Q: An arginine on a strand of the endoribonuclease YoeB lies within the site facing this nanobody.

The target sequence is: MNRTLTFTDTGWTDYLYWRHTDPATLRKVNRLIDEIRRHGNARGLGSPEPLRRNLSGWWSRRIDHEHRIVYRTDNDTVTVIAC

The starting nanobody is: QVQLQESGGGLVQAGGSLRLSCAASGNYFILYEMGWYRQAPGKERELVASISVEDDTNYADSVKGRFTISRDNAKNTVYLQMNSLKPEDTAVYYCAAKRISRLRYRGGDLGPGAYWGQGTQVTVSS

This is the structural model for those sequences.
């Protein structure tokens, strides 16, 4: 059973940027999203790390050596705020 | 995606204080690492202070103990409190921002994709 995927406005803008400019990176983003939907915050690909302080409750995973996806999950949803 | 507007610069005597402000427009200010840079005539632009999305701070050696960077996420604003000012601090001070989704921040070089303000002049007289 997979979590529902939700994007914030900024997360969606980032997603569309990859869709229009770099399909290989978008495929990596999609792979990470699938991992997050199945396994939640801490388990899976991309070296998941919890964020602190102002972003406590949010997590990041590496897309590549220069980029990361920032997200959180609850029981039913994944929310992507940046990628 | 974000526009930056500096304020608070001016003329001050040595030993004095100034507080710079940088107002950011746009949503999700908490996703940005913020920094202050300065450029004196004939010199390269240099990092003065930075504050990460996790509020970790970093300072140039020349300003440690005198300058403090802080951010107010409710007001979308980053500040630079400058105390014990010296004539050597005279420069144009720039606010800069980089999204957390970009990993590579080292030694004050924000790289491509950074957003910059227009700068504010700080002049310290003896």

Numbering runs sequentially along each chain, without an antibody scheme. How does the nanobody meet that arginine, R68?

A: Its CDR3 backbone hydrogen-bonds to R68, while CDR2 faces the target's L51 to L55 loop and CDR1 reaches toward the target's T10. All structures here are modelled, so every effect on binding is a prediction rather than a measurement. Each design is compared with the baseline, the best so far.

Q: Does V53T in CDR2, with S101P in CDR3, improve binding?

A: No, predicted binding declines. V53 rests against target L55, and S101 shares a backbone hydrogen bond with target R68, but the new design has no reliable pose. Threonine adds polarity to a greasy contact and proline lacks a backbone NH, so either could be responsible.

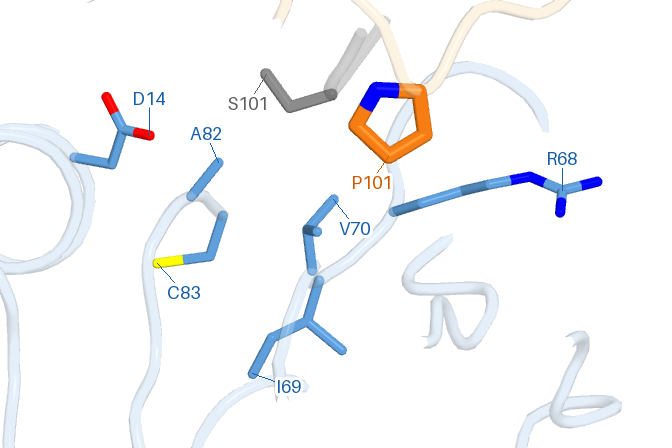
S101P near target R68, A82 and C83, with the old side chain gray, the new one orange and target residues blue. Dashes in these pictures mark polar contacts in a single prediction; the text goes by what most predictions agree on, which may be fewer bonds.

Q: How do Y28D in CDR1 and L103V in CDR3 affect the bound state?

A: It is predicted to be greatly stabilised, and this becomes the baseline. Position 28 touches target T10 before and after. V103 keeps leucine's backbone hydrogen bond and packing with target E66, but lies against R62 and H67 in place of R68. The shorter, branched side chain may fit better, though neither mutation can be credited separately.

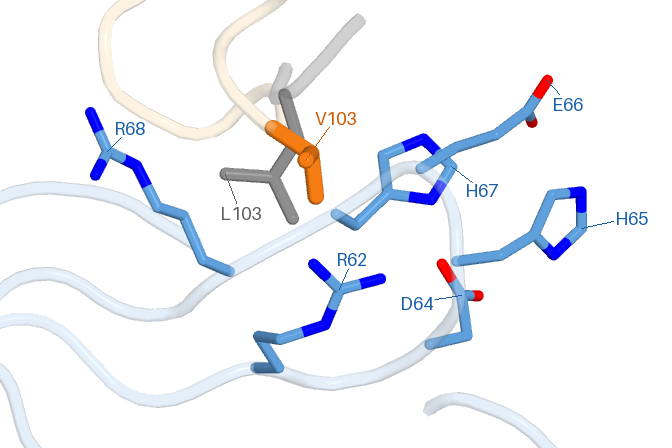
L103V beside target R62, E66, H67 and R68.

Q: Where does S101N rank against the baseline?

A: About level in predicted binding, so serine stays. Asparagine preserves the backbone bond to target R68 and the packing on A82 and C83. It adds a hydrogen bond to the C83 backbone, while the binder's D28 loses touch with target T10.

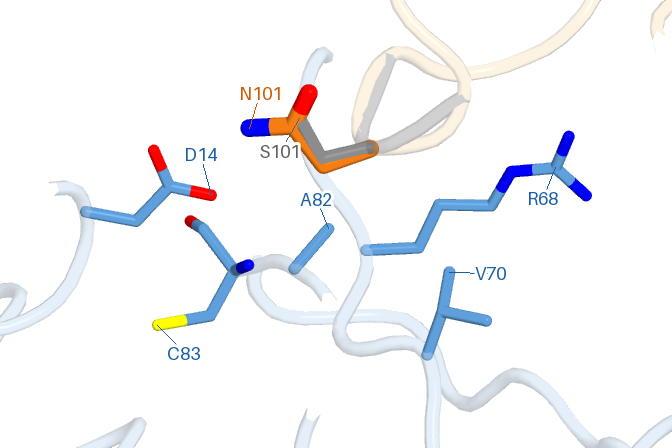
S101N beside target R68, A82 and C83.

Q: Is binding better with L31V in CDR1 and R104G in CDR3?

A: No, it is expected to weaken. Valine still meets target I81, as leucine does, while glycine gives up R104's glancing contact with target R68. The binder's N27 and D28 gain hydrogen bonds along target T8 to T10, so the contacts alone don't explain the decline.

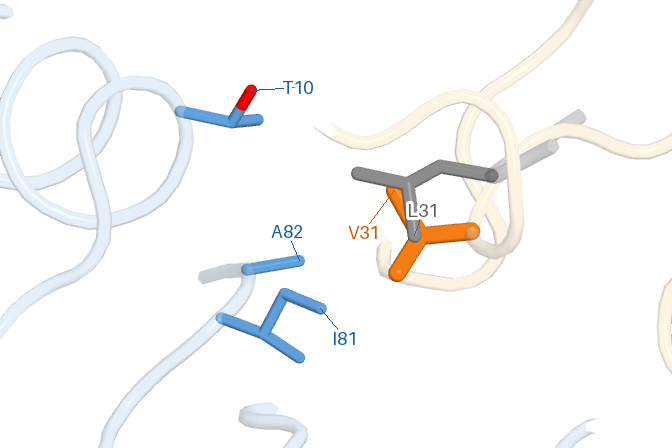
L31V near target T10, I81 and A82.

Q: What does E54G in CDR2 do to the bound state?

A: It is severely destabilised in the model, with no dependable pose. E54 packs against target L51 and R52, hydrogen-bonds to the R52 backbone and forms a salt bridge with that arginine. Glycine has neither the reach nor the charge, which probably costs the loop an anchor.

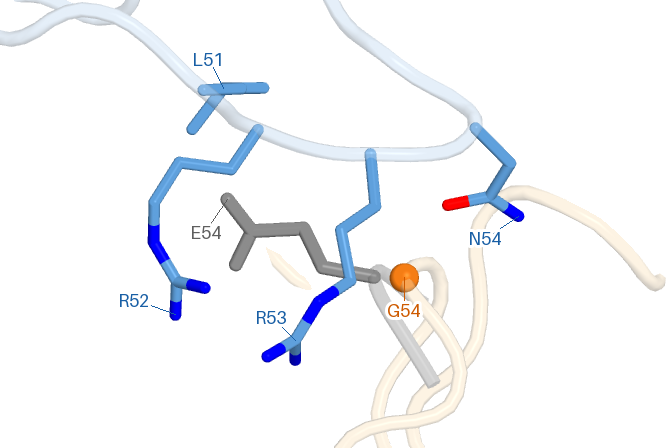
E54G, laid onto the earlier design's pose, near target L51, R52 and R53.

Q: How does D28T rank when paired with D56S in CDR2?

A: Far below the baseline in predicted binding. T28 only grazes target T10. Serine loses D56's salt bridges to target R52 and R53, and the binder's E54 loses its bridge to R52 as well. Weaker charge pairing is a plausible cause, though the mutation at 28 may contribute.

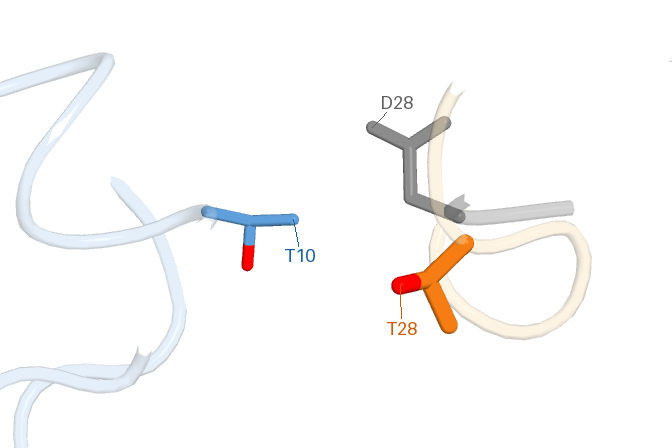
D28T beside target T10.

Q: Does L31V help on its own?

A: No, computed binding falls. Valine still touches target I81, and the binder's D28 gains a hydrogen bond to the target's T10 backbone. Leucine's longer reach may make a snugger hydrophobic contact. This mutation could also account for the earlier decline with R104G.

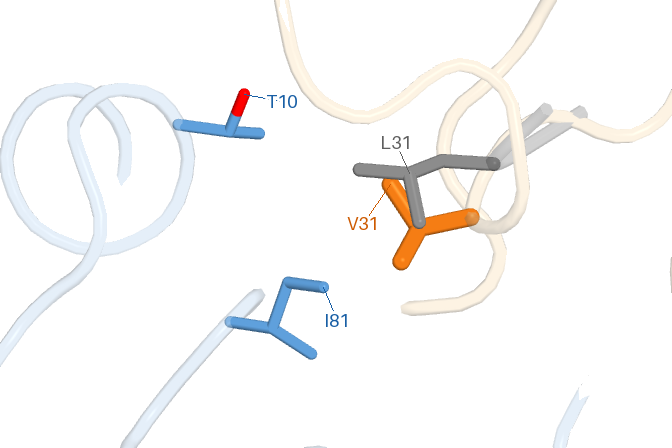
L31V near target T10 and I81.

Q: What is the impact of I30S in CDR1?

A: The bound state is predicted to be stabilised, and S30 joins D28 and V103 in the baseline. Although I30 touches target L55 in the starting design, it has no lasting contact by this stage, and neither does serine. A small polar residue may suit an exposed position, but the contacts offer no explanation.

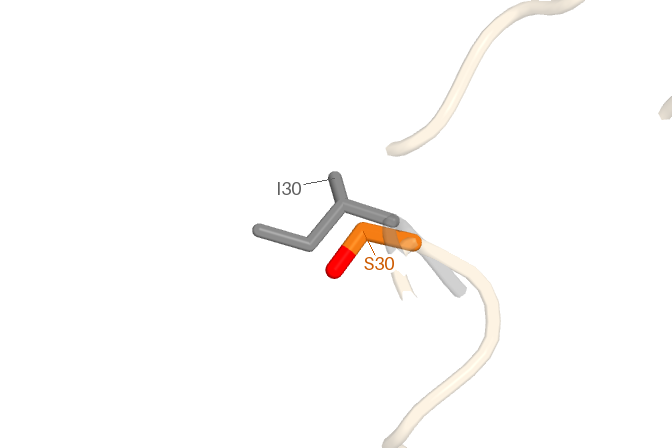
I30S, with no target residue close enough to be drawn.

Q: Where does S101E place?

A: Far below the baseline, with no credible pose predicted. Serine sits against target A82 and C83 while its backbone pairs with R68. Glutamate may be too long for that space, or its charge may be unwelcome near target D14.

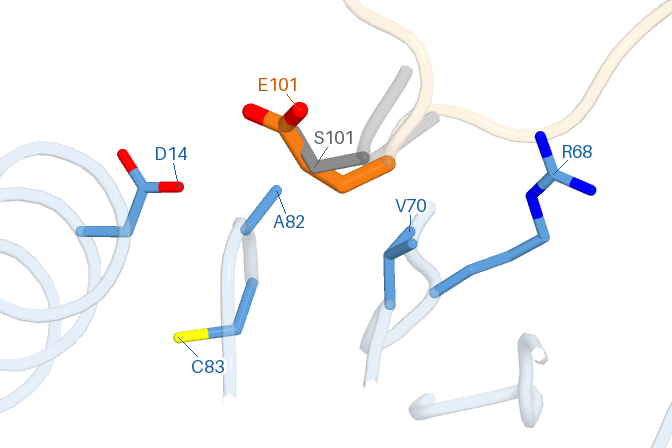
S101E near target D14, R68, A82 and C83.

Q: Does R104L strengthen binding?

A: No, predicted binding drops sharply. R104 lies close to target R52 and R68, so removing its positive charge might seem helpful. Yet leucine finds no stable contact, and the binder's L31 loses the packing it now has on target T10. The contacts don't account for so large a loss.

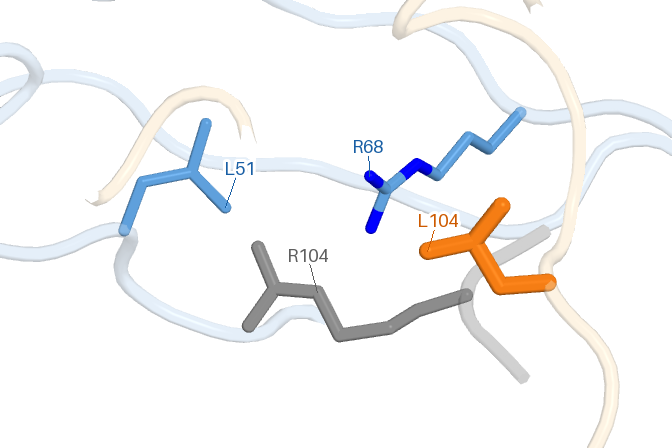
R104L near target L51 and R68.

Q: How does the complex respond to E54L with D56Y?

A: It is predicted to be much less stable, and no pose is trustworthy. In the baseline, E54 lies against target L51, R52 and L55 and bonds to the R52 backbone, while D56 pairs with R52 and R53. Leucine and tyrosine offer bulk without negative charge, which probably suits this basic loop poorly.

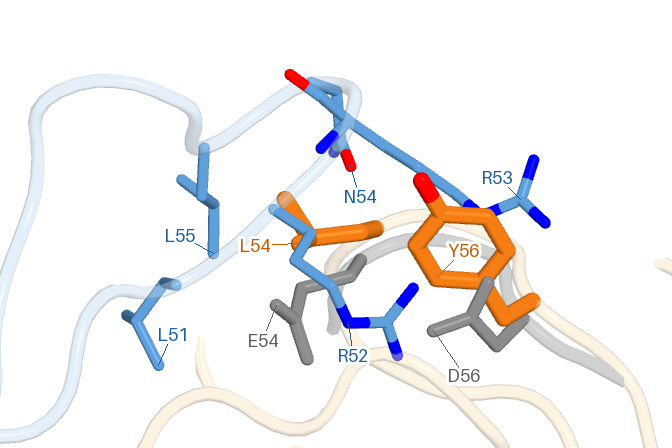
E54L and D56Y, laid onto the earlier design's pose, near target L51, R52, R53 and L55.

Q: How should S101A be ranked?

A: Far below the baseline in expected binding. Alanine still packs on target A82 and C83, but the backbone bond to R68 disappears, as does the salt bridge from the binder's R102 to target E66. Since asparagine is tolerated, a compact polar side chain may help hold CDR3 in register.

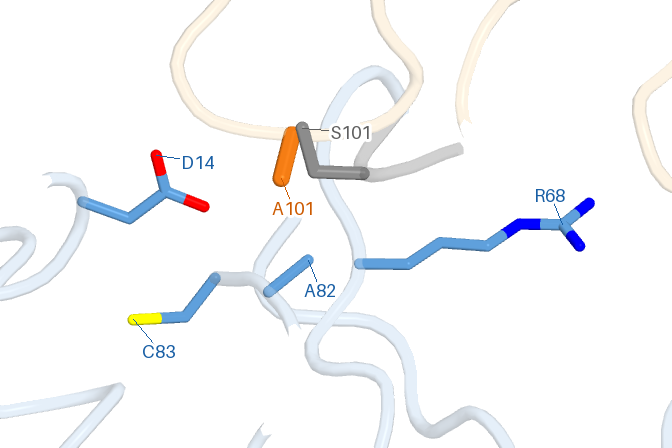
S101A near target R68, A82 and C83.

Q: Is D56I with I100L in CDR3 an improvement?

A: No, modelled binding is much weaker and the pose is uncertain. Isoleucine cannot reproduce D56's salt bridges to target R52 and R53. Leucine reshapes a residue that packs on target V70 and bonds through its backbone to R68. This pair cannot show which matters more.

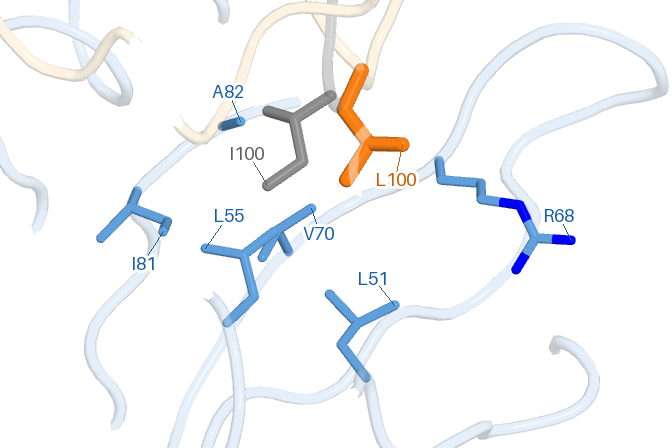
I100L among target L51, R68, V70 and I81.

Q: What effect does D55N in CDR2 have?

A: The predicted bound state is essentially unaltered, so aspartate stays. D55 only brushes target N54, and asparagine only brushes R53, while the binder's L31 slips off target T10. This position seems peripheral, with little riding on its charge.

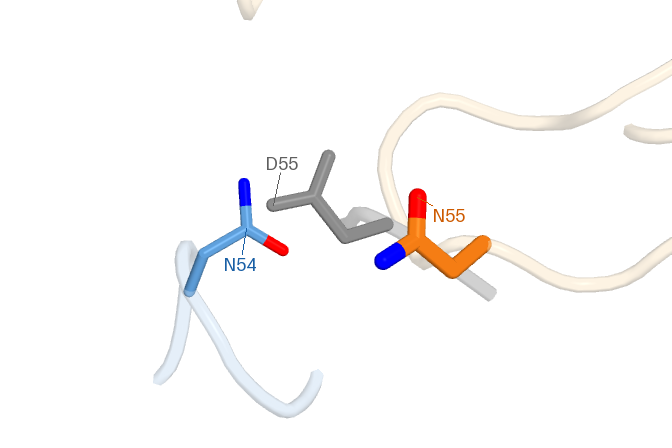
D55N beside target N54.

Q: Where does I100L rank by itself?

A: Far below the baseline in the prediction, again without a convincing pose, so the mutation at 56 isn't needed for a large loss. Leucine matches isoleucine in size but branches farther from the backbone. Isoleucine's shape probably fits target V70 better and favors the extended backbone that bonds to R68.

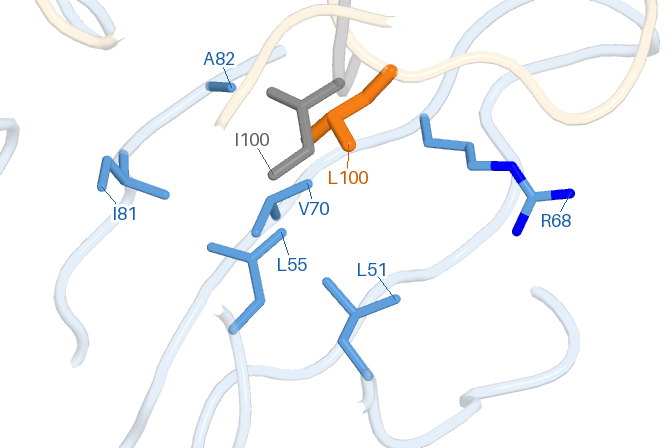
I100L near target L51, L55, R68 and V70.

Q: Do L31I and V103M improve binding?

A: No, it is predicted to fall steeply. I31 retains leucine's contacts with target T10 and I81. M103 keeps the backbone bond to target E66 and packing on E66 and H67, but trades R62 for R68. That resembles the original L103 and hints that a short side chain fits better, though L31I may share the blame.

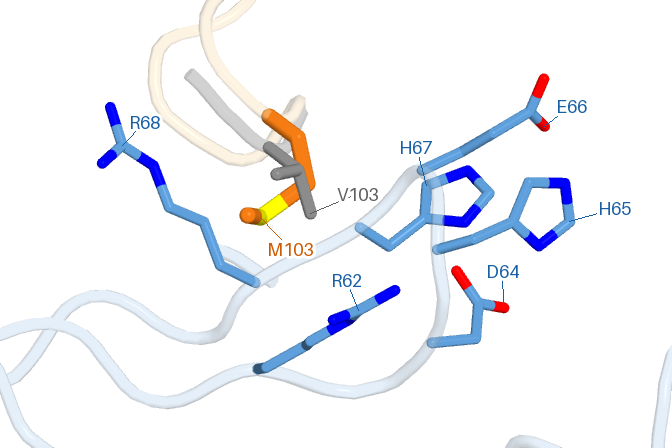
V103M beside target R62, E66, H67 and R68.

Q: What happens to the bound state with D28S and S101G?

A: It is strongly destabilised in the model, which settles on no clear pose. D28 only skims target T10, whereas S101 pairs with R68 and packs on A82 and C83. Glycine's flexibility and missing side chain are the likelier cause, but the mutations aren't separated.

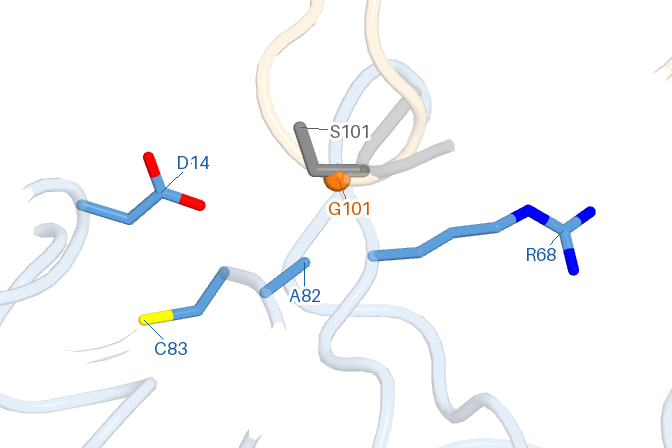
S101G near target R68, A82 and C83.

Q: How does R102Y in CDR3 compare?

A: Its predicted binding ranks far below the baseline. Tyrosine keeps the packing on target H67 and the backbone bond to R68. It loses arginine's salt bridge to target E66 and the hydrogen bond to that residue's backbone, suggesting that a long, positive side chain is valuable here.

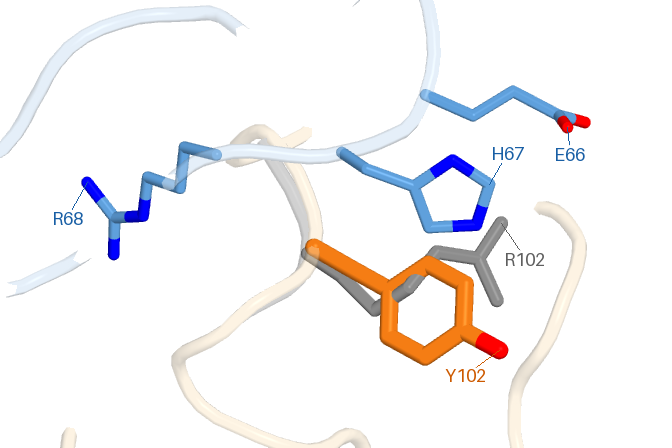
R102Y beside target E66, H67 and R68.

Q: Does L31A with R102P bind better?

A: No, computed binding declines greatly, and the pose is unreliable. Alanine has little to offer target T10 and I81 in leucine's place. Proline removes the charge that pairs with target E66 and constrains a backbone that bonds to R68. Both could contribute.

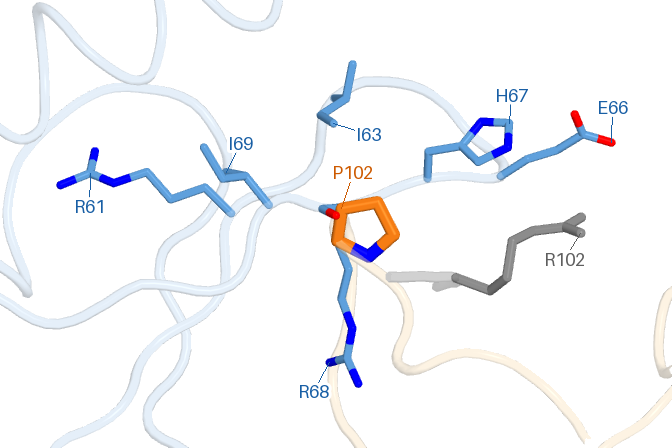
R102P, laid onto the earlier design's pose, near target E66, H67 and R68.

Q: Which design comes out best overall?

A: The one carrying Y28D, I30S and L103V. It is predicted to bind far better than the start, with moderate confidence in the modelled interface.

Its sequence is: QVQLQESGGGLVQAGGSLRLSCAASGNDFSLYEMGWYRQAPGKERELVASISVEDDTNYADSVKGRFTISRDNAKNTVYLQMNSLKPEDTAVYYCAAKRISRVRYRGGDLGPGAYWGQGTQVTVSS

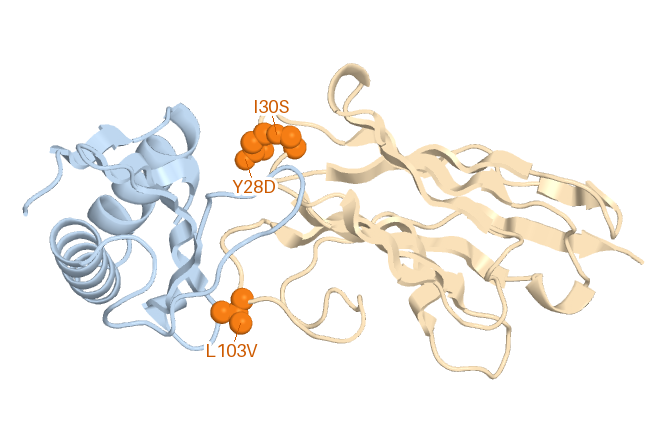
The whole final complex, with the target pale blue, the binder pale orange and side chains that differ from the start shown as orange spheres.

Q: What does this target want from a binder?

A: The predictions favor a CDR3 whose backbone pairs with target E66 and R68. Along it, they favor isoleucine at 100 against target V70, a compact polar residue such as serine or asparagine at 101, and arginine at 102 to meet target E66. Valine at 103 looks suitable, though its benefit appears only together with D28. R99 pairs with target D14 but is never varied.

In CDR2, they favor glutamate at 54 and probably aspartate at 56, facing the target's R52 and R53, with V53 resting on target L55. Position 55 of the binder accepts aspartate or asparagine. In CDR1, they favor leucine at 31 against target I81 and serine over isoleucine at 30.

They argue against stripping the acids from 54 and 56, shortening L31, putting alanine or glutamate at 101, or placing leucine at 100 or 104. Glycine at 101 and proline at 101 or 102 are also suspect, although they appear only alongside other mutations.